# Nanobody substitutions at the interface with a DUF3168 protein

The target is a bacterial DUF3168 domain-containing protein.

Target sequence: MSYLNSKQACITHLINNLPSGLTTADIAFENRKFDPSGKDLWLAAYFIPASTEMMGKSATDKDEQRGIFQISVFVSLNSEEFDNAQLTAIDELISAFKYNTQMVYNTQTVTTLESTVNTGSESEAWYQRDVSINYLTFSSR

Starting nanobody (VHH), numbered sequentially along the chain: QLQLVESGGGLVQAGGSMRLSCAASRNIANDAVGWHRQAPGKQRELVAKILPDVLHYADSVKGRFTISRDNTKNTVYLQMNSLKVEDTAVYYCAAFDIYTLENYWGQGTQVTVSS

In silico complex, binder last:
């Protein structure tokens, strides 16, 4: 059982399926320095575990774990070209994390459930949309 | 920290071949390792990357370039065949530590393809 392995499964799947033109240098990871200066489009990845539910009372029964893997997509403000690029990247991410995708790391399997895309939001320099991917996994006690 | 050292660059005629090496200061078997290039006046672009289970190539190099890894030597290679003038660039080795989520870059090696 590992929250770490579940996070690694999500991140491994993301880096294997990045939107066209992006690399791992274009991803802001939690608790890491990241400088978006000079970029037209970049991502932030968040691993948000939500619940653990027992599937039985025995020490050998597994626990069901649910959460969200969120990918925020940022583009420069005030351009239709960047708006289109953002939605194109989101379409590629939705395809890569479509319902019932198996993401595997170190024998841990994390399965995607439904995804949602939020209404865009604006900061001082960036226009942001979030892809929220619900996931399910099972862990040993 | 991880250090990366590129070697193997130089001058080559169009149609020729060249092999780049990226030596790592530690085991990189579980890292995402790739080659990027930057031509004068252009943005750095991904050329090829290798993960434990995945190989990826830019469309412009498919069928001509091959990335490979020797984990016993902590080294990643880029075999470049059928070289074109437009392949002229500084080539950088990059590694992403999947555990720490940090990116590391080498110093770059110049590849110049003459017609």
């Amino acid at each position: 059982m590992s929250y770490l392995n579940s996070k690694q499964a999500c991140i491994t799947h993301l880096i294997n399926n990045l939107p066209s033109g992006l690399t791992t240098a274009d991803i802001a990871f939690e608790n890491r320095k990241f400088d978006p200066s000079g970029k037209d489009l970049w991502l932030a990845a968040y691993f948000i575990p939500a619940s653990t539910e027992m599937m039985g009372k025995s020490a050998t029964d597994k626990d069901e774990q649910r959460g969200i893997f969120q990918i925020s997509v940022f583009v420069s403000l005030n351009s239709e070209e960047f708006d289109n690029a953002q939605l194109t990247a989101i379409d590629e991410l939705i395809s890569a994390f479509k319902y019932n995708t198996q993401m595997v790391y170190n024998t841990q399997t994390v399965t995607t459930l439904e995804s949602t895309v939020n209404t865009g939001s604006e900061s001082e320099a960036w226009y942001q949309r979030d892809v929220s991917i619900n996931y399910l996994t099972f862990s040993s006690r | 920290q991880l250090q990366l050292v590129e070697s193997g660059g130089g001058l080559v005629q169009a149609g020729g071949s060249m092999r780049l090496s990226c030596a790592a200061s530690r085991n990189i078997a579980n890292d995402a390792v790739g080659w990027h290039r930057q031509a004068p006046g252009k943005q750095r672009e991904l050329v090829a990357k290798i993960l434990p289970d995945v190989l990826h190539y830019a469309d412009s190099v498919k069928g001509r370039f091959t990335i490979s890894r020797d984990n016993t030597k902590n080294t990643v290679y880029l075999q470049m065949n059928s070289l074109k003038v437009e392949d002229t660039a500084v080539y950088y080795c990059a590694a992403f530590d999947i555990y720490t989520l940090e990116n590391y870059w080498g110093q770059g090696t110049q590849v110049t393809v003459s017609s």

All structures and binding effects described here are predicted by computation; none has been measured in a laboratory.

## CDR contacts around target I11, I15 and F29

Round 1 introduces K49L, L51I and F96R into the nanobody. In CDR2, K49 hydrogen-bonds to the backbone of target I15 and L51 rests against I15; in CDR3, F96 lies against target I15, T24 and F29. For this variant, predicted affinity declines sharply. No reliable bound pose emerges, possibly because arginine brings charge into a largely nonpolar patch and leucine cannot make the lysine's hydrogen bond.

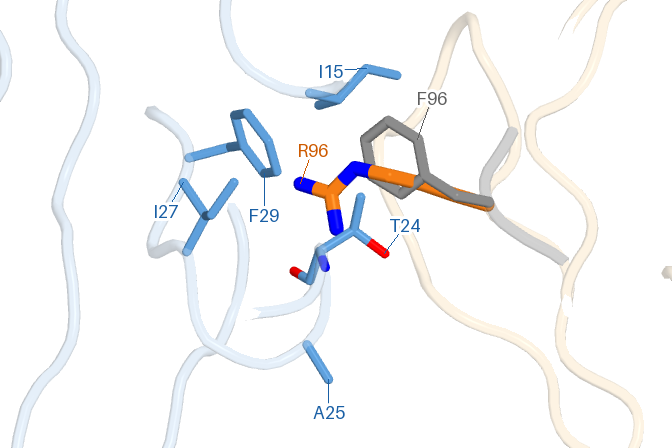
F96R overlaid on the earlier pose, with the old side chain gray, the new one orange, and target I15, T24, A25, I27 and F29 blue. Throughout, dashed lines are the polar contacts of just the one model drawn; the text follows the consensus of the predictions, so the two can differ.

Round 2 combines L51Q, F96Y and L101I, the last replacing a leucine that contacts target I11 and F29. Should these substitutions be made, recognition of the target is predicted to deteriorate greatly. The binder's placement becomes uncertain. Added polarity near target I15 or altered branching at binder position 101 could be responsible.

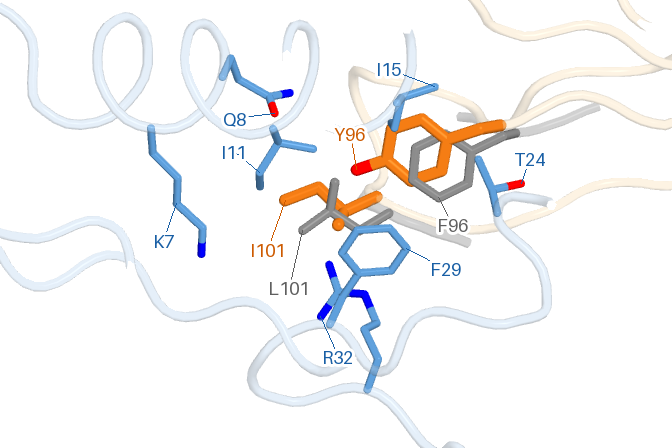
F96Y and L101I near target I11, I15, T24 and F29.

Round 3 joins L51I and L101I with I98R. Binder I98 sits against target I11 and hydrogen-bonds through its backbone to Q8. The substitutions greatly reduce computed affinity for the target. New contacts cannot be assigned, but a long, charged side chain may be a poor partner for target I11.

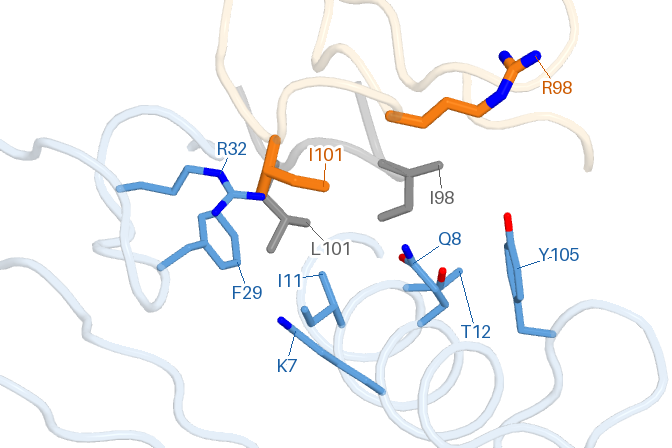
L101I and I98R overlaid on the earlier pose, near target Q8, I11, F29 and Y105.

Round 4 tests F96R, L101I and N103V. Binder N103 lies against target T24 and A25 and makes two hydrogen bonds to T24, one to its backbone. With these changes, the binder is expected to bind far less tightly. It has no dependable pose. Valine's side chain cannot form those bonds, although its effect is inseparable from the other two changes.

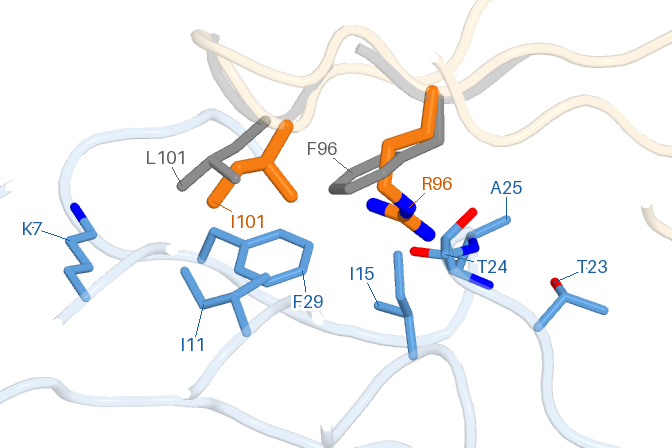
F96R and L101I overlaid on the earlier pose, near target I11, I15, T24 and F29.

Round 5 changes binder A32, a CDR1 residue that grazes target I15, along with both residues contacting target F29. A32V, F96I and L101Q: a much worse binder, by prediction. The complex is again poorly defined, perhaps because F29 loses both an aromatic and an aliphatic partner. The starting design remains the running best.

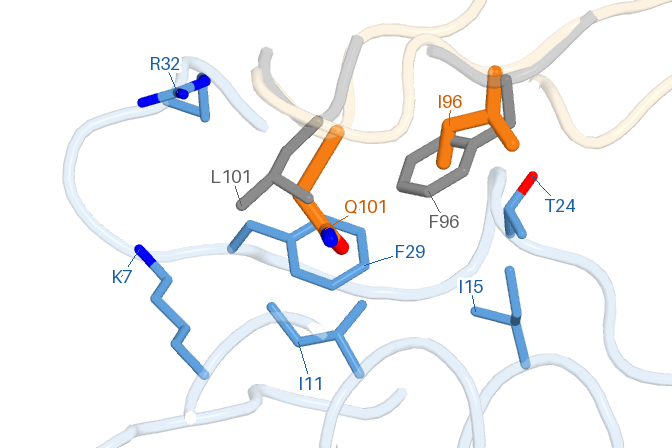
L101Q and F96I overlaid on the earlier pose, near target I11, I15, T24 and F29.

## CDR2 and its neighboring loops

Round 6 makes P52Y in CDR2, where the proline has no persistent target contact. For the P52Y variant, modelled affinity improves, and it becomes the running best. Y52 lightly touches target T12 and Y105. The larger ring may extend the interface, or removing proline may relax the loop.

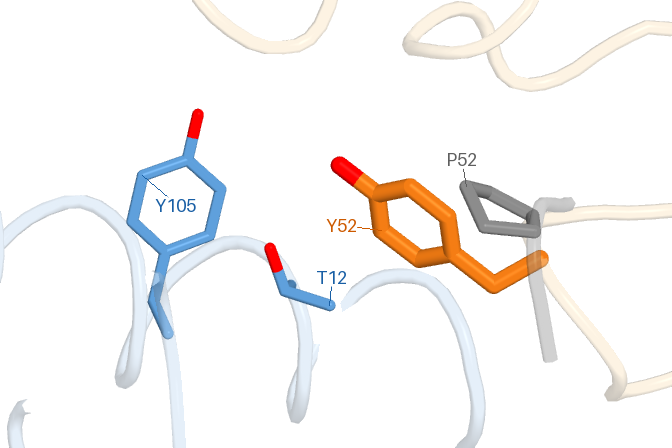
P52Y beside target T12 and Y105.

Round 7 tries H56N at another CDR2 position without a stable contact. Should H56N be made, predicted recognition of the target will continue essentially unaltered. N56 brushes target N16, apparently too lightly to matter, and is not retained.

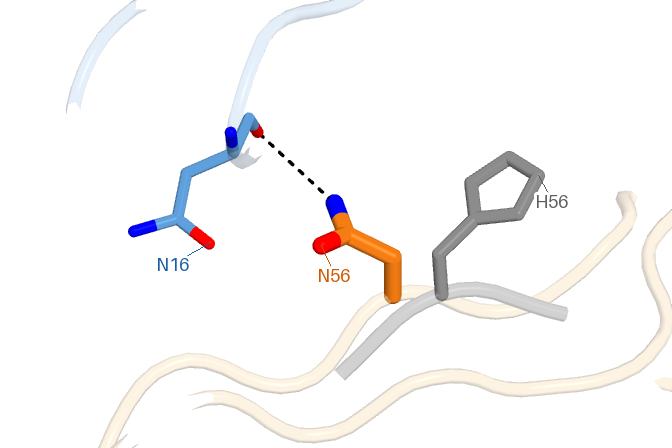
H56N beside target N16.

Round 8 tests L55I next door, where the leucine also makes no lasting contact. The substitution is roughly neutral with respect to computed affinity and is set aside. I55 likewise stays clear of the target, which probably explains the result.

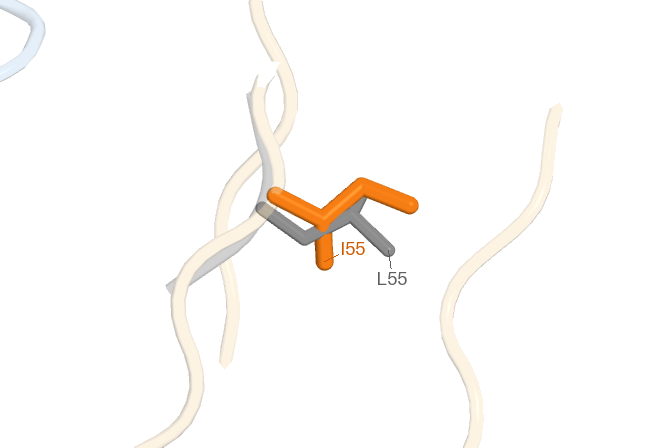
L55I, with no target residue close enough to draw.

Round 9 pairs Y52S with F96I, replacing the rings that face target T12 and Y105 and target I15, T24 and F29, respectively. With this pair, the binder is expected to bind much less tightly. No convincing pose remains. Both side chains shrink and lose aromatic surface, so either could contribute.

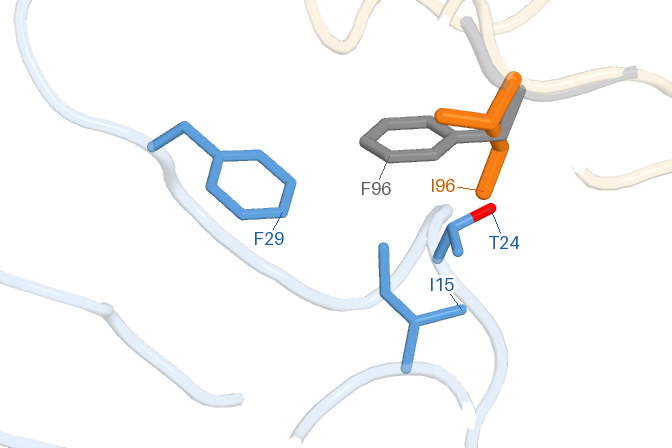
F96I overlaid on the earlier pose, with target I15, T24 and F29.

Round 10 revisits two CDR2 substitutions and also changes binder Y99, a CDR3 residue that skims target Q8 and Y105. L55I, H56N and Y99R: a better predicted binder, and all three enter the running best. I55 has no stable contact, N56 grazes target N16, and R99 keeps the tyrosine's light contacts. Since the first two were neutral individually, arginine is the likeliest contributor, though a combined effect is possible.

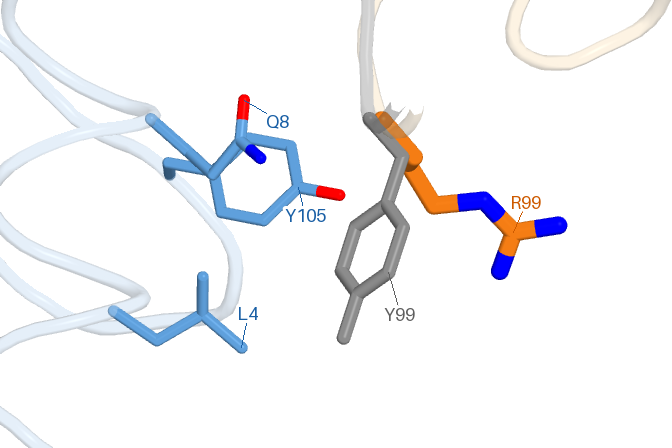
Y99R near target L4, Q8 and Y105.

Round 11 makes A29I in CDR1, where the alanine does not engage the target. For the A29I variant, computed affinity holds about steady. Binder I29 finds no partner either, consistent with that result, and the running best is unchanged.

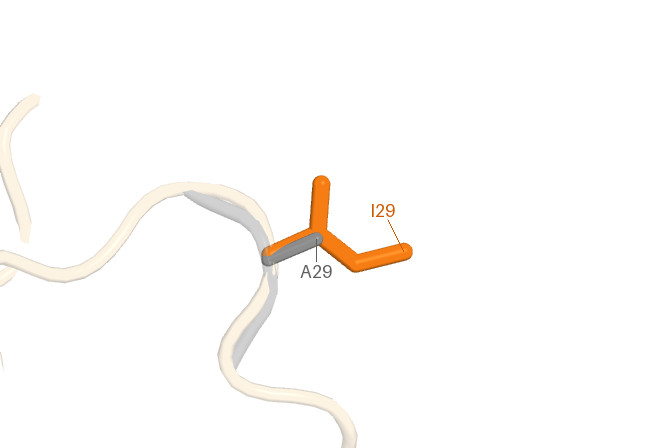
A29I, with no target residue within drawing range.

Round 12 combines Y52H and F96W. Binder Y52 now rests on target T12, while F96 still meets I15, T24 and F29. Should both be made, recognition is expected to deteriorate severely. The binder cannot be placed with confidence. Tryptophan may be too bulky, or histidine may cover T12 poorly; keeping both positions aromatic is evidently not enough.

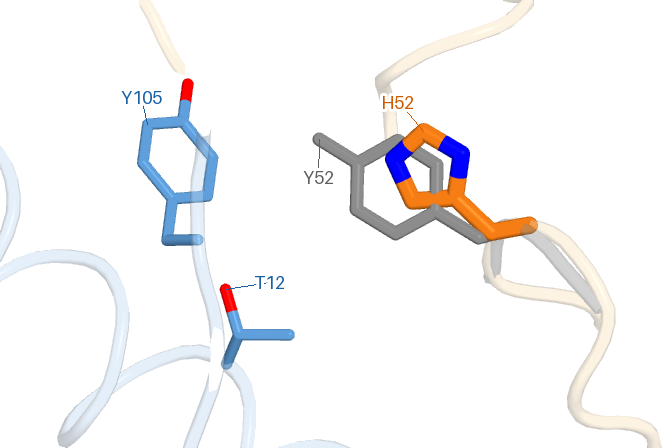
Y52H overlaid on the earlier pose, with target T12 and Y105.

Round 13 couples A29I with D53G in CDR2; neither original residue holds a target contact. The substitutions enhance predicted affinity, and both are carried forward. The new residues also lack stable contacts, but binder Y52 gains packing against target Y105, and binder N103 against target A25. Because A29I alone was neutral, D53G appears to make the difference, at least alongside I29, perhaps by letting CDR2 adjust its shape.

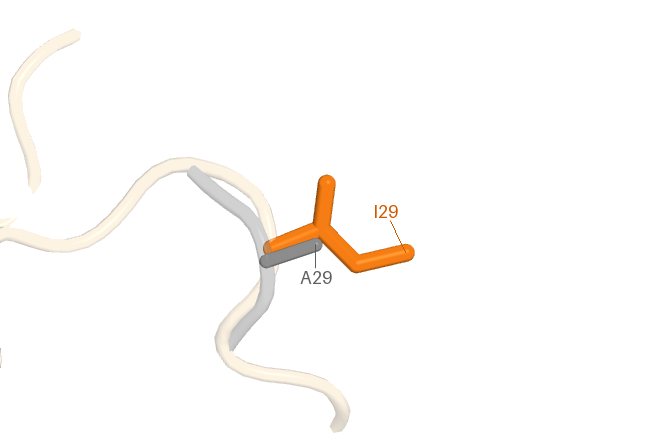
A29I, shown without target residues because none is near enough.

## CDR3 and CDR2 against target T24, Y105 and N16

Round 14 introduces K49T, L101F and N103S. The original residues supply, respectively, the hydrogen bond to target I15, packing against I11 and F29, and two hydrogen bonds to T24. With these substitutions, the binder is expected to bind less tightly. T49 loses contact, S103 only grazes target T24, and F101 meets F29 and R32 but no longer I11. Binder I98 also trades packing on target I11 for Y105. The lost hydrogen bonds and the uncovering of I11 plausibly share the cost.

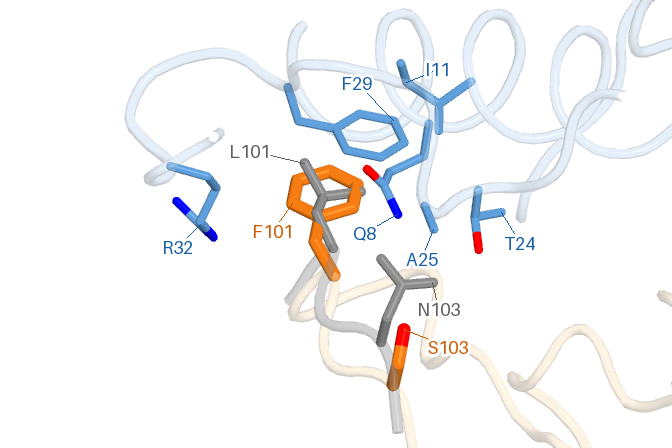
L101F and N103S near target I11, T24, A25, F29 and R32.

Round 15 makes the reversion R99Y, replacing the arginine that lightly touches target Q8 and Y105. R99Y: a worse binder in the prediction, so arginine stays. Y99 forms a hydrogen bond to target Y105, and binder L101 gains packing against target R32, so the contacts do not explain the decline. This single change does support a contribution from R99 in round 10.

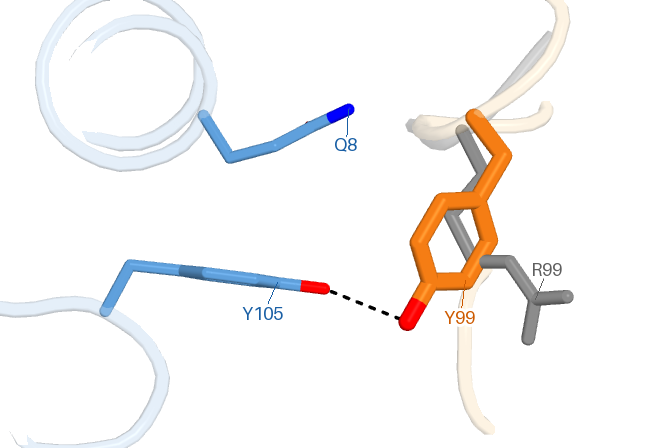
R99Y beside target Q8 and Y105.

Round 16 pairs V54Y with N103D. Binder V54 lies against target N16, and N103 bonds to target T24. For this variant, modelled affinity declines steeply, and the pair is discarded. No trustworthy pose is obtained. Tyrosine may crowd N16, while aspartate adds charge and lacks the amide that can donate a hydrogen bond to T24.

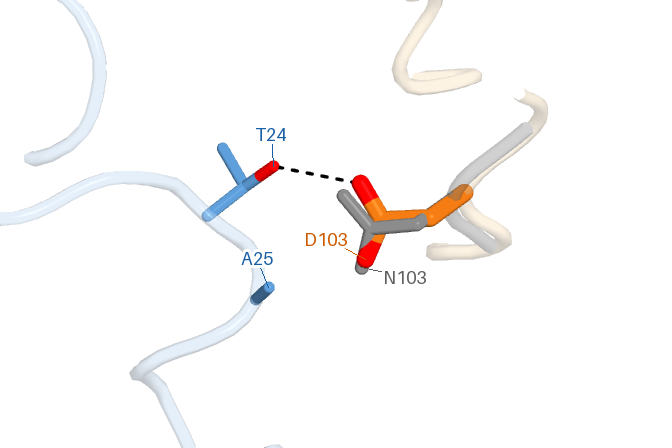
N103D beside target T24 and A25.

Round 17 tests L51V, shortening a CDR2 leucine that now contacts target I15 and N16. Should L51V be made, predicted recognition will deteriorate greatly. Yet V51 keeps both contacts and bonds through its backbone to N16, while binder Y52 gains a hydrogen bond to the backbone of target N106. These contacts do not account for the loss; the shorter, β-branched valine may fill the space beside I15 less well.

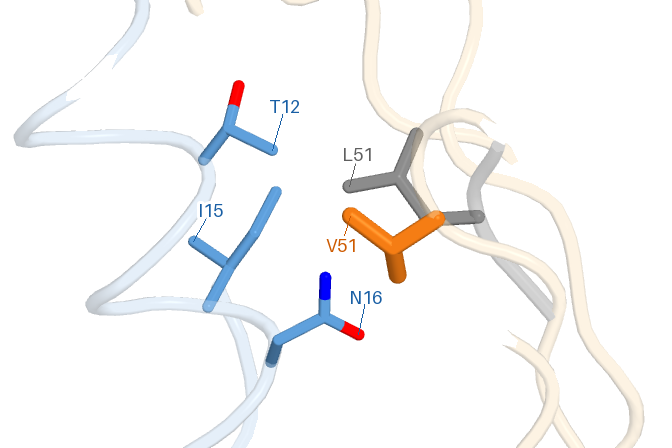
L51V near target T12, I15 and N16.

## The whole interface

The best design overall comes from round 13 and carries A29I, P52Y, D53G, L55I, H56N and Y99R. It is predicted to bind far better than the starting nanobody, with moderate confidence in the modelled interface.

Final sequence: QLQLVESGGGLVQAGGSMRLSCAASRNIINDAVGWHRQAPGKQRELVAKILYGVINYADSVKGRFTISRDNTKNTVYLQMNSLKVEDTAVYYCAAFDIRTLENYWGQGTQVTVSS

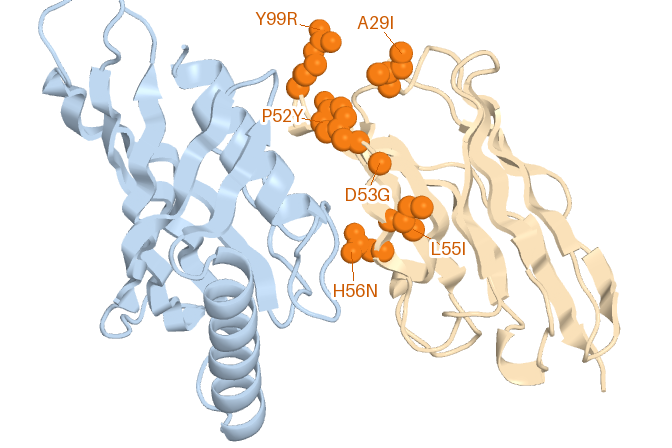
The final complex, with the target pale blue, the binder pale orange and side chains that differ from the start as orange spheres.

The predictions favor a binder that covers target I11, I15 and F29 with closely fitting nonpolar side chains: leucine at 51 and 101, phenylalanine at 96 and isoleucine at 98. Hydrogen bonds surround this core, from binder K49 to the target I15 backbone, N103 to target T24, N56 to the target N16 backbone, and the backbones of I98 and T100 to target Q8 and R32. Binder H36 and V54 add packing against target T23 and N16.

The predicted gains come from the periphery: tyrosine at binder position 52 beside target T12 and Y105, glycine at 53 (tested with I29), and arginine at 99. The predictions argue against shortening L51 to valine, and against combinations that disturb the nonpolar core or remove the N103 amide. Every variant replacing F96 fares far worse, although each carries other changes too. An extra modelled hydrogen bond is not in itself a sign of a better design.